# Side-chain replacements in a minibinder against a MaoC-like protein

The surface covered by the binder comprised an N-terminal loop, the strand following it and the end of a nearby helix, all in a MaoC-like domain-containing protein from Burkholderiales. Nothing was tested at the bench: structures and effects on binding alike were model predictions.

Target sequence: MQNETTLKAGATMSFRKTMTVAEQAFFTGISGNLAPLHVDAAAAREAGFTNMLSFEMAVLALASTCLNRIAGKAWRLGKLDLAFDAPVVVGSTIEAIATVTGVAATALTFDVRCVIDTEDGGRQVIGGTAAMLPLVG

Starting binder, 91 residues: GLDEDAIRVTVTLGDRTREITLREFLEELREDDPNLADIVREMAPSPDDSITVSYDADQDIIRFTNENSGTSLTLNGFAPEDFEELFEALQ

Computed backbone of the complex, before any changes:
Amino acid sequence: MQNETTLKAGATMSFRKTMTVAEQAFFTGISGNLAPLHVDAAAAREAGFTNMLSFEMAVLALASTCLNRIAGKAWRLGKLDLAFDAPVVVGSTIEAIATVTGVAATALTFDVRCVIDTEDGGRQVIGGTAAMLPLVG
Amino acid sequence: GLDEDAIRVTVTLGDRTREITLREFLEELREDDPNLADIVREMAPSPDDSITVSYDADQDIIRFTNENSGTSLTLNGFAPEDFEELFEALQ
């Protein structure tokens, strides 16, 4: 009941972060993922990118910050249904955006996007939906 | 905690500006909307953070911005009177 006082469809939380080589190294250690596109800049350049690719799951993690901040302490992440629309290179600044689409006792639902800054504005690199479920039920 | 005393909140209504601590702002906000107070608290995890609060009357939007990180919270559906009441309560 209290969680619904302010939240209604259209409420939006955003979070911006620049994902540098430091974040890349930390996530390499967390994930154990040593795929050359992520850890070898020469391999990434041979594939046509300007730098190593950020880990998709590390970029996605920025959306979880938005979800937890807007949903509050009575809710936990329950579902993600999204696509990784484009690769992201290390050094990019990413904006994660969560917009409330539904409020119910059993779930809070969201549209989720991650966008990178480009010279022409923003480009979506992640898009989809999420649901937050009651922590105690 | 001590971070709430160090973090500054700047609230703007037209040409008028109030600057208070996060602690004072959250105390006022909790009286009306404790869930919103929790959300705003989580926007400012560092003692170096500062928050700007503004109202966009054309869209009926309240915007909270963390000036250190650039994160923002946008809430819709607020009448200007609701924001004005909040602003005047911040003494």
């Amino acid at each position: 009941m209290q969680n619904e006082t302010t939240l209604k469809a259209g409420a939006t939380m955003s979070f911006r972060k620049t994902m540098t080589v430091a974040e890349q190294a930390f996530f390499t250690g967390i994930s154990g993922n040593l795929a050359p596109l992520h850890v070898d800049a020469a391999a990434a350049r041979e594939a046509g990118f300007t730098n190593m690719l950020s880990f998709e799951m590390a970029v996605l993690a920025l959306a979880s910050t938005c979800l937890n901040r807007i949903a509050g302490k009575a809710w936990r992440l329950g579902k993600l249904d999204l696509a990784f629309d484009a690769p992201v290179v290390v050094g990019s600044t990413i904006e994660a955006i969560a917009t409330v689409t539904g409020v119910a006792a059993t779930a809070l639902t969201f549209d989720v996007r991650c966008v990178i800054d480009t010279e022409d504005g923003g480009r979506q690199v992640i898009g989809g939906t999420a649901a937050m479920l009651p922590l105690v039920g | 905690g001590l971070d709430e005393d160090a973090i500054r909140v700047t609230v703007t209504l037209g040409d008028r500006t109030r600057e208070i601590t996060l602690r004072e702002f959250l105390e006022e906000l909790r009286e009306d909307d404790p869930n919103l107070a929790d959300i705003v608290r989580e926007m400012a995890p560092s003692p170096d953070d500062s928050i700007t609060v503004s109202y966009d009357a054309d869209q009926d939007i309240i915007r909270f911005t963390n000036e250190n990180s650039g994160t923002s919270l946008t809430l819709n559906g607020f009448a200007p009177e609701d924001f004005e009441e909040l602003f005047e309560a911040l003494q």

The binder's fifth strand paired with the target strand at T12 and S14, while its third helix touched target N3, T6 and I70. Each mutant was compared with the reference, the best design up to that point. Residues below are the binder's unless marked as the target's.

## 1. D38Y, S72Y and L73I

D38 had no lasting target contact, S72 hydrogen-bonded to target S14, and L73 rested against target M13 and I70. The mutant was a predicted loss and was discarded. It could not be docked with confidence, perhaps because two central residues of the pairing strand had changed shape.

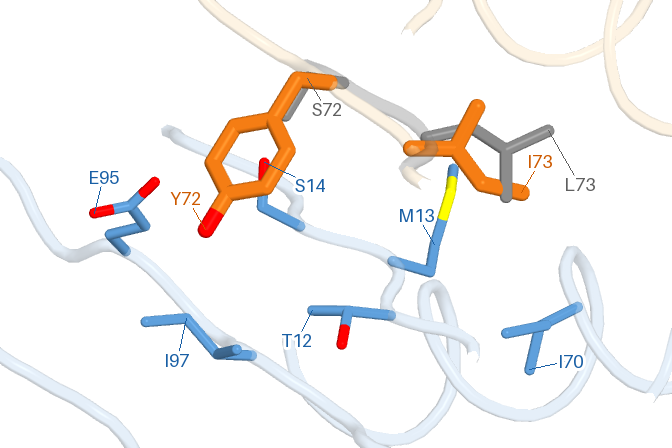
S72Y and L73I near target M13, S14 and I70, with old side chains gray, new ones orange and target residues blue. In every panel, a dashed line is a polar contact in that particular model; only those that persist from model to model count as bonds in the text.

## 2. N76P

N76, on the fifth strand, hydrogen-bonded to the backbone of target A9 and touched target G10. Proline was predicted to be helpful, and this mutant became the reference. The hydrogen bond disappeared, but the ring lay against target G10 and A11, suggesting that compact nonpolar packing suited these small residues.

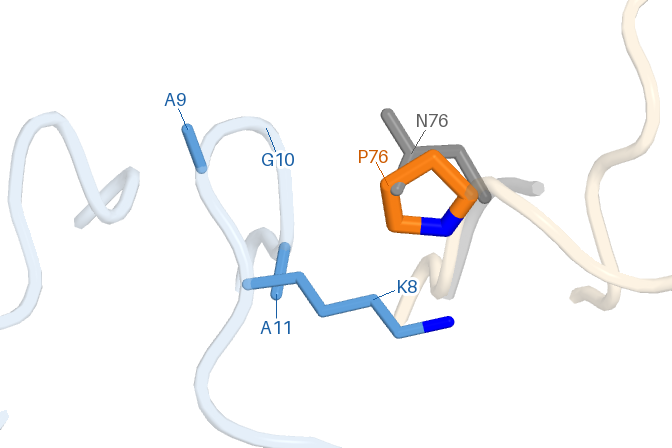
N76P beside target A9, G10 and A11.

## 3. E42S, L75V and F78Y

E42, in the third helix, grazed target R69, while L75 and F78 touched target T6 and T5, respectively. The set was predicted to be harmless, with no advantage, and was not kept. S42 settled against target R69, possibly offsetting the contacts that V75 and Y78 gave up.

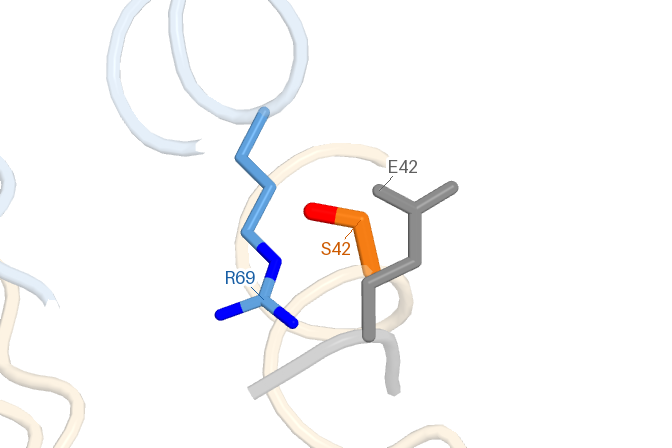
E42S beside target R69.

## 4. I39R and S72T

I39, in the third helix, lay against target T6 and I70, and S72 bonded to target S14. The mutant was inferior by the score and was dropped. R39 still touched target I70 and bonded to the backbone of target R69, but left target T6. T72 kept its backbone bonds while losing the side-chain bond to target S14. Either missing contact could have mattered.

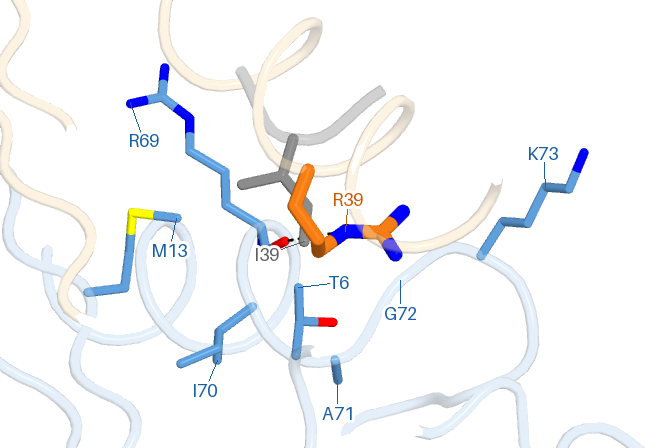
I39R among target T6, R69 and I70.

## 5. T71V and L73Y

On the pairing strand, T71 touched target F15, and L73 touched target M13 and I70. A large predicted loss left the reference unchanged. No reliable pose emerged. Valine removed a hydroxyl and tyrosine brought a bulky polar ring to a nonpolar patch, but their effects could not be separated.

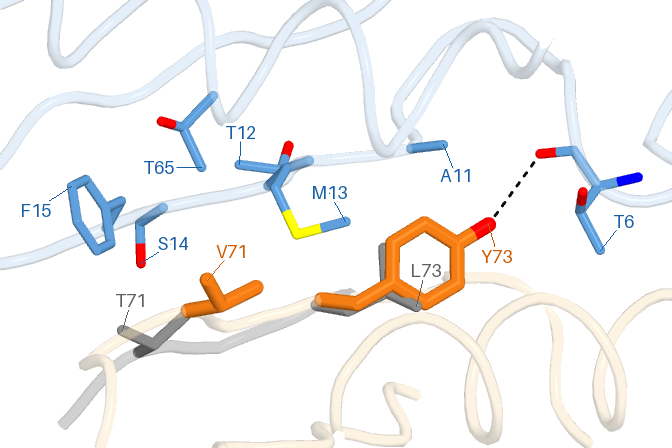
L73Y and T71V near target M13, S14 and F15.

## 6. T71N, S72K and P76G

The original residues met the target strand at F15, S14 and G10–A11, respectively. Replacing them was predicted to be harmful, and the mutant was set aside. Its placement was uncertain, plausibly because two hydroxyls and the proline ring had been removed together.

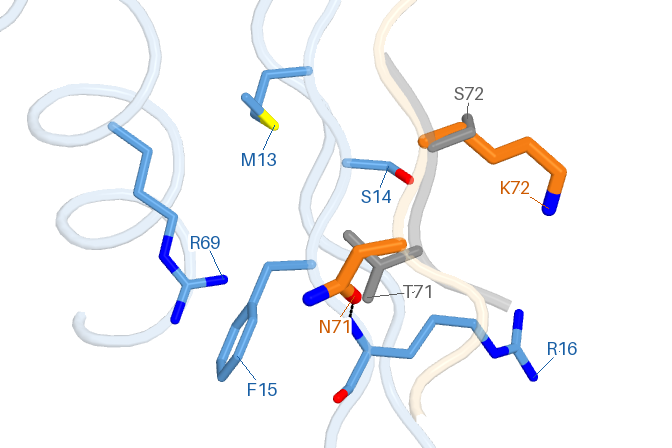
T71N and S72K near target S14, F15 and R16.

## 7. I39F and S72T

I39 contacted target T6 and I70, and S72 bonded to target S14. This pair was far inferior by the score and was rejected. No dependable pose was found. Since mutant 4 shared S72T and the same reference, phenylalanine appeared less acceptable than arginine in that setting, perhaps because a rigid ring adapts less readily.

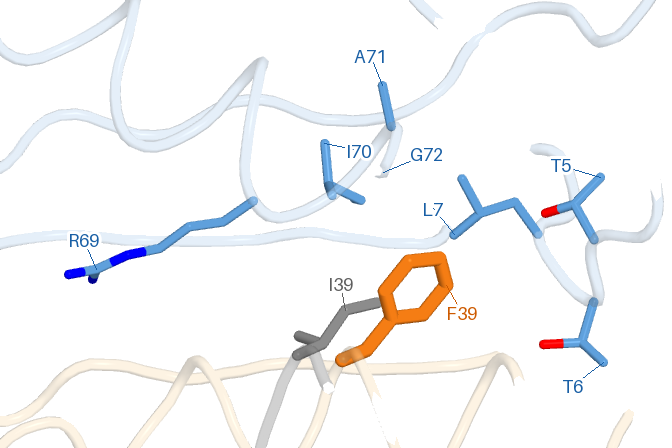
I39F near target T6, R69 and I70.

## 8. N35H and G70D

N35, in the third helix, touched target N3, while G70, on the pairing strand, only brushed target S14 and R16. The result was a predicted gain, and both replacements were carried forward. H35 lay against target L7 and bonded to the backbone of target I70. D70 packed against target R16 and formed a backbone bond with it, apparently extending the strand pairing. Either could have supplied the benefit.

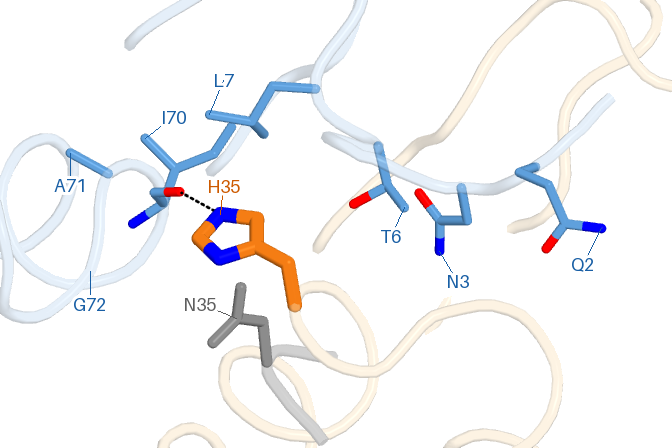
N35H near target N3, L7 and I70.

## 9. E42S and N68Q

E42 lightly touched target R69, and loop residue N68 had no stable partner on the target. Superior by the score, this mutant became the reference. The backbone of S42 bonded to target R69, while Q68 remained unengaged. A smaller side chain may have let the arginine approach, although E42S had brought no net gain with different companions in mutant 3.

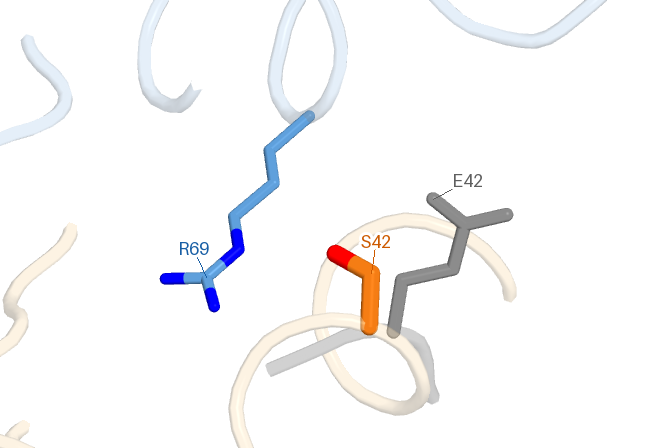
E42S next to target R69.

## 10. S69E, T71S and E88D

Loop residue S69 skimmed target F15 and R16. T71 touched target F15 and bonded to target R69 and the backbone of target S14, while E88, in the fourth helix, made no sustained contact. The combination was predicted to be helpful and was adopted.

E69 packed against target F15 and formed a salt bridge with target R69, and S71 bonded to the backbone of target R16. D70 exchanged its backbone bond for a salt bridge with that arginine, S72 added a backbone bond to target S14, and D88 stayed uninvolved. Pairing acids with arginines was a likely, though not isolated, source of the gain.

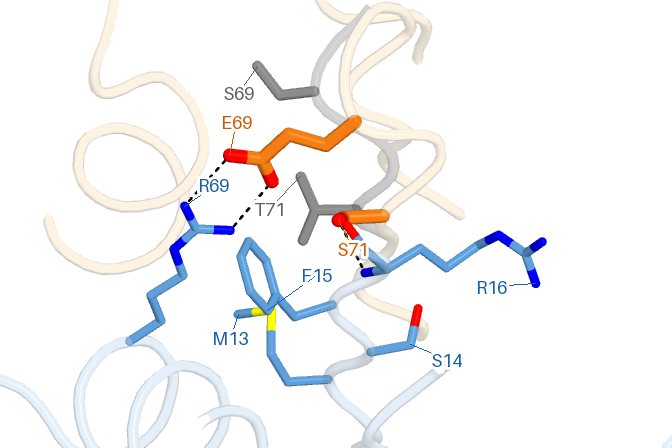
T71S and S69E near target S14, F15, R16 and R69.

## 11. T12N and F64Q

Neither T12, on the binder's first strand, nor F64, on its fourth, touched the target consistently. The pair gave a predicted loss and was abandoned. The new residues also stayed clear, and H35 gained a bond to the backbone of target A71, so the contacts did not explain the outcome.

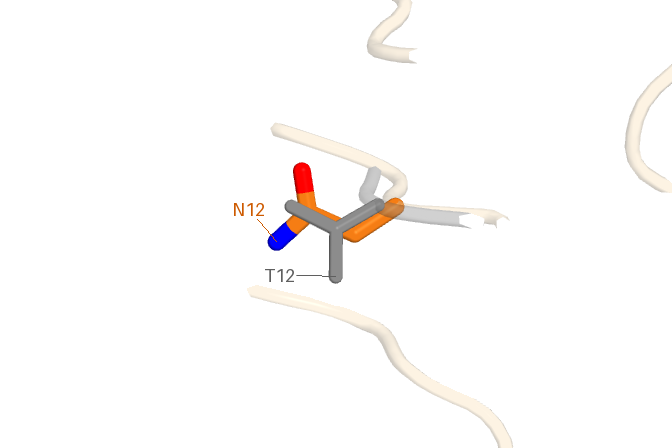
T12N in the binder, with no target residue close enough to draw.

## 12. E19D and T65V

E19 and T65, on the second and fourth strands, lacked steady target contacts. The mutant was about level with the reference by the score and was not retained. Both new side chains likewise remained outside the interface.

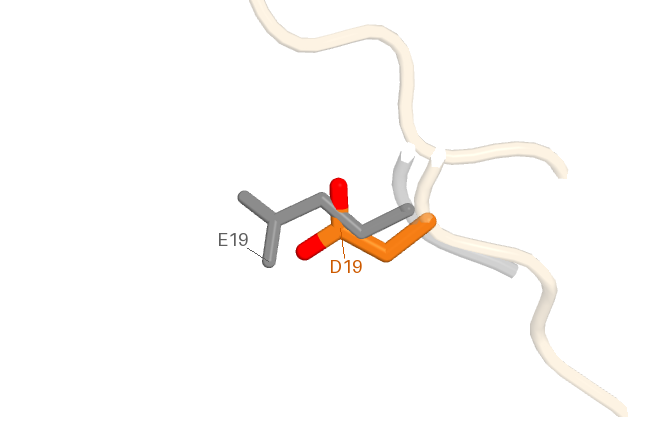
E19D, with no target residue near enough to show.

## 13. A6K, S54L and F64Q

A6 in the first helix, S54 on the third strand and F64 on the fourth had no persistent target contacts. Together the replacements were predicted to be very harmful, and the reference stood.

Of the new residues, only Q64 grazed the target, at R69. E69 switched its salt bridge from target R69 to target K17, S71 moved its bond from target R16 to target R69, and D70 regained its backbone bond to target R16. With F64Q present in mutant 11 too, the phenylalanine may have supported the binder's fold, though it was never replaced alone.

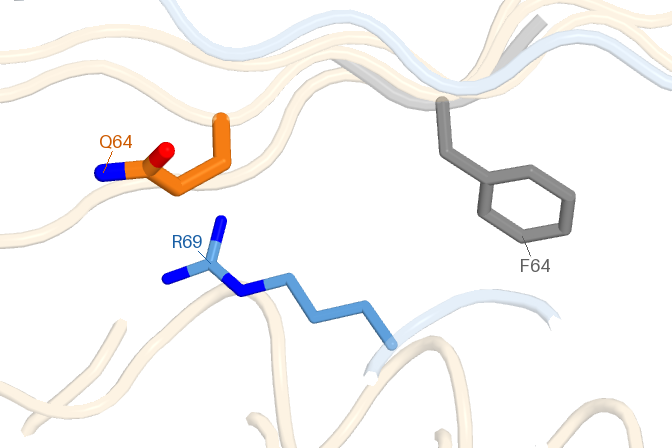
F64Q near target R69, with the old binder laid onto the new pose.

## 14. I39Y and L73G

I39 touched target I70, and L73 lay against target M13 and I70. The mutant proved inferior by the score and was discarded. Y39 reached target T6, M13 and I70 and bonded to the backbone of target T12, whereas G73 scarcely met the target. T74 and P76 gained bonds to target T12 and K8, but the side-chain bonds from D33 to target T6 and S72 to target S14 vanished. Tyrosine seemingly filled space vacated by leucine without fully compensating.

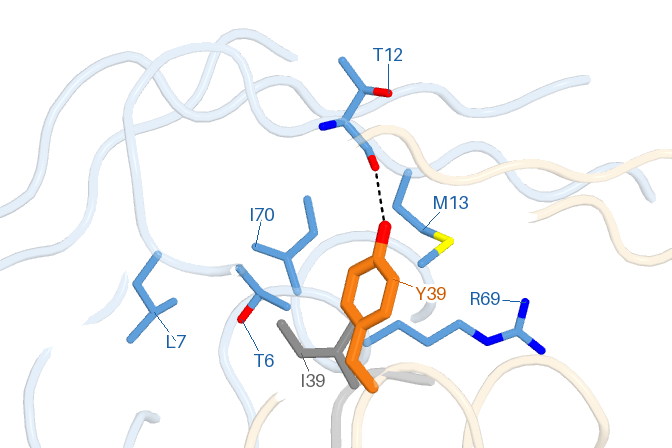
I39Y among target T6, T12, M13 and I70.

## 15. T65V and E81S

Neither T65 on the fourth strand nor E81 in the fourth helix engaged the target steadily. The replacements were predicted to be harmless but no improvement, and were left out. They formed no lasting contacts, and T65V again appeared tolerated.

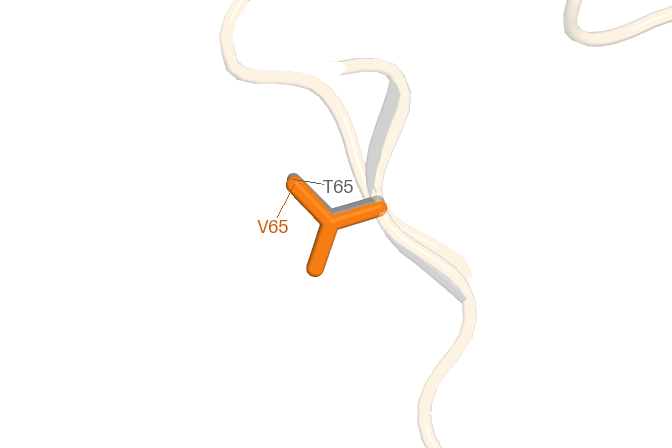
T65V, with no target residue within drawing range.

## 16. I39E, D70Y and G77D

I39 rested on target I70, D70 formed a salt bridge with target R16, and loop residue G77 brushed target K8. The predicted loss was large, and the mutant was rejected. E39 placed a charge against nonpolar target I70, Y70 could not maintain the salt bridge, and S71 lost its bond to target R16. New backbone bonds from P76 and D77 to target K8 apparently did not offset these changes.

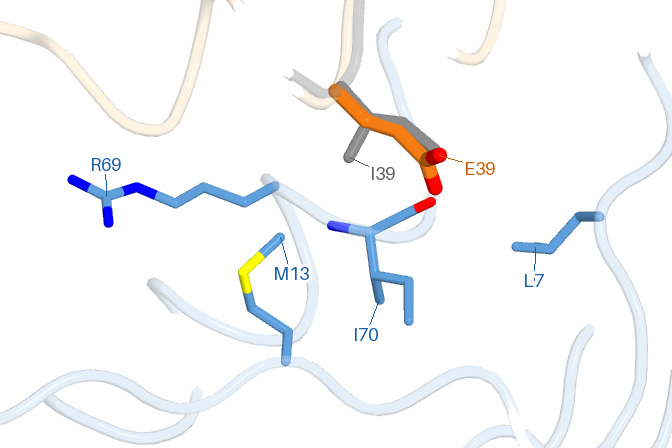
I39E near target M13, R69 and I70.

## What the target favored

Mutant 10 was the best design, far superior to the start by the score, with a confidently predicted interface. It carried N35H, E42S, N68Q, S69E, G70D, T71S, N76P and E88D.

Final binder: GLDEDAIRVTVTLGDRTREITLREFLEELREDDPHLADIVRSMAPSPDDSITVSYDADQDIIRFTNEQEDSSLTLPGFAPEDFEELFDALQ

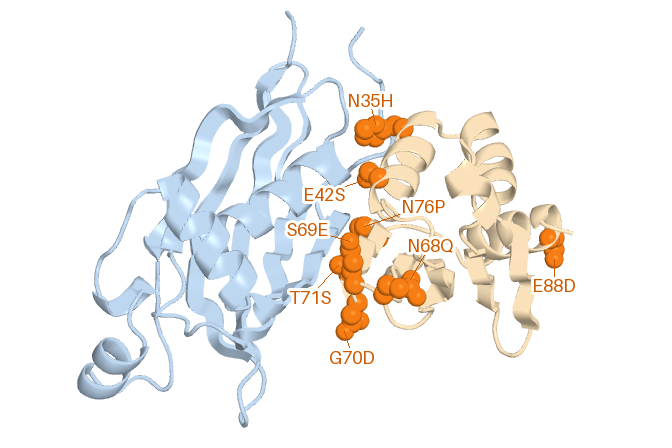
The final complex, with the target pale blue, the binder pale orange and side chains differing from the start as orange spheres.

The predictions favored a strand paired through S72 and T74 with target S14 and T12. At one end they favored acidic E69 and D70 facing target R69 and R16, with a small hydroxyl-bearing residue at 71. At the other they favored proline at 76 against target G10 and A11, the only replacement tested alone.

Aliphatic I39 and L73, together with M43, covered the nonpolar patch of target M13 and I70. Polar D33 bonded to target T6, H35 bonded to target N3 and T5 in the final model, and small S42 accommodated target R69.

Though drawn from combined replacements, the predictions argued against charged or aromatic residues at 39, replacing S72 or L73, removing the acid at 70, and making F64 polar.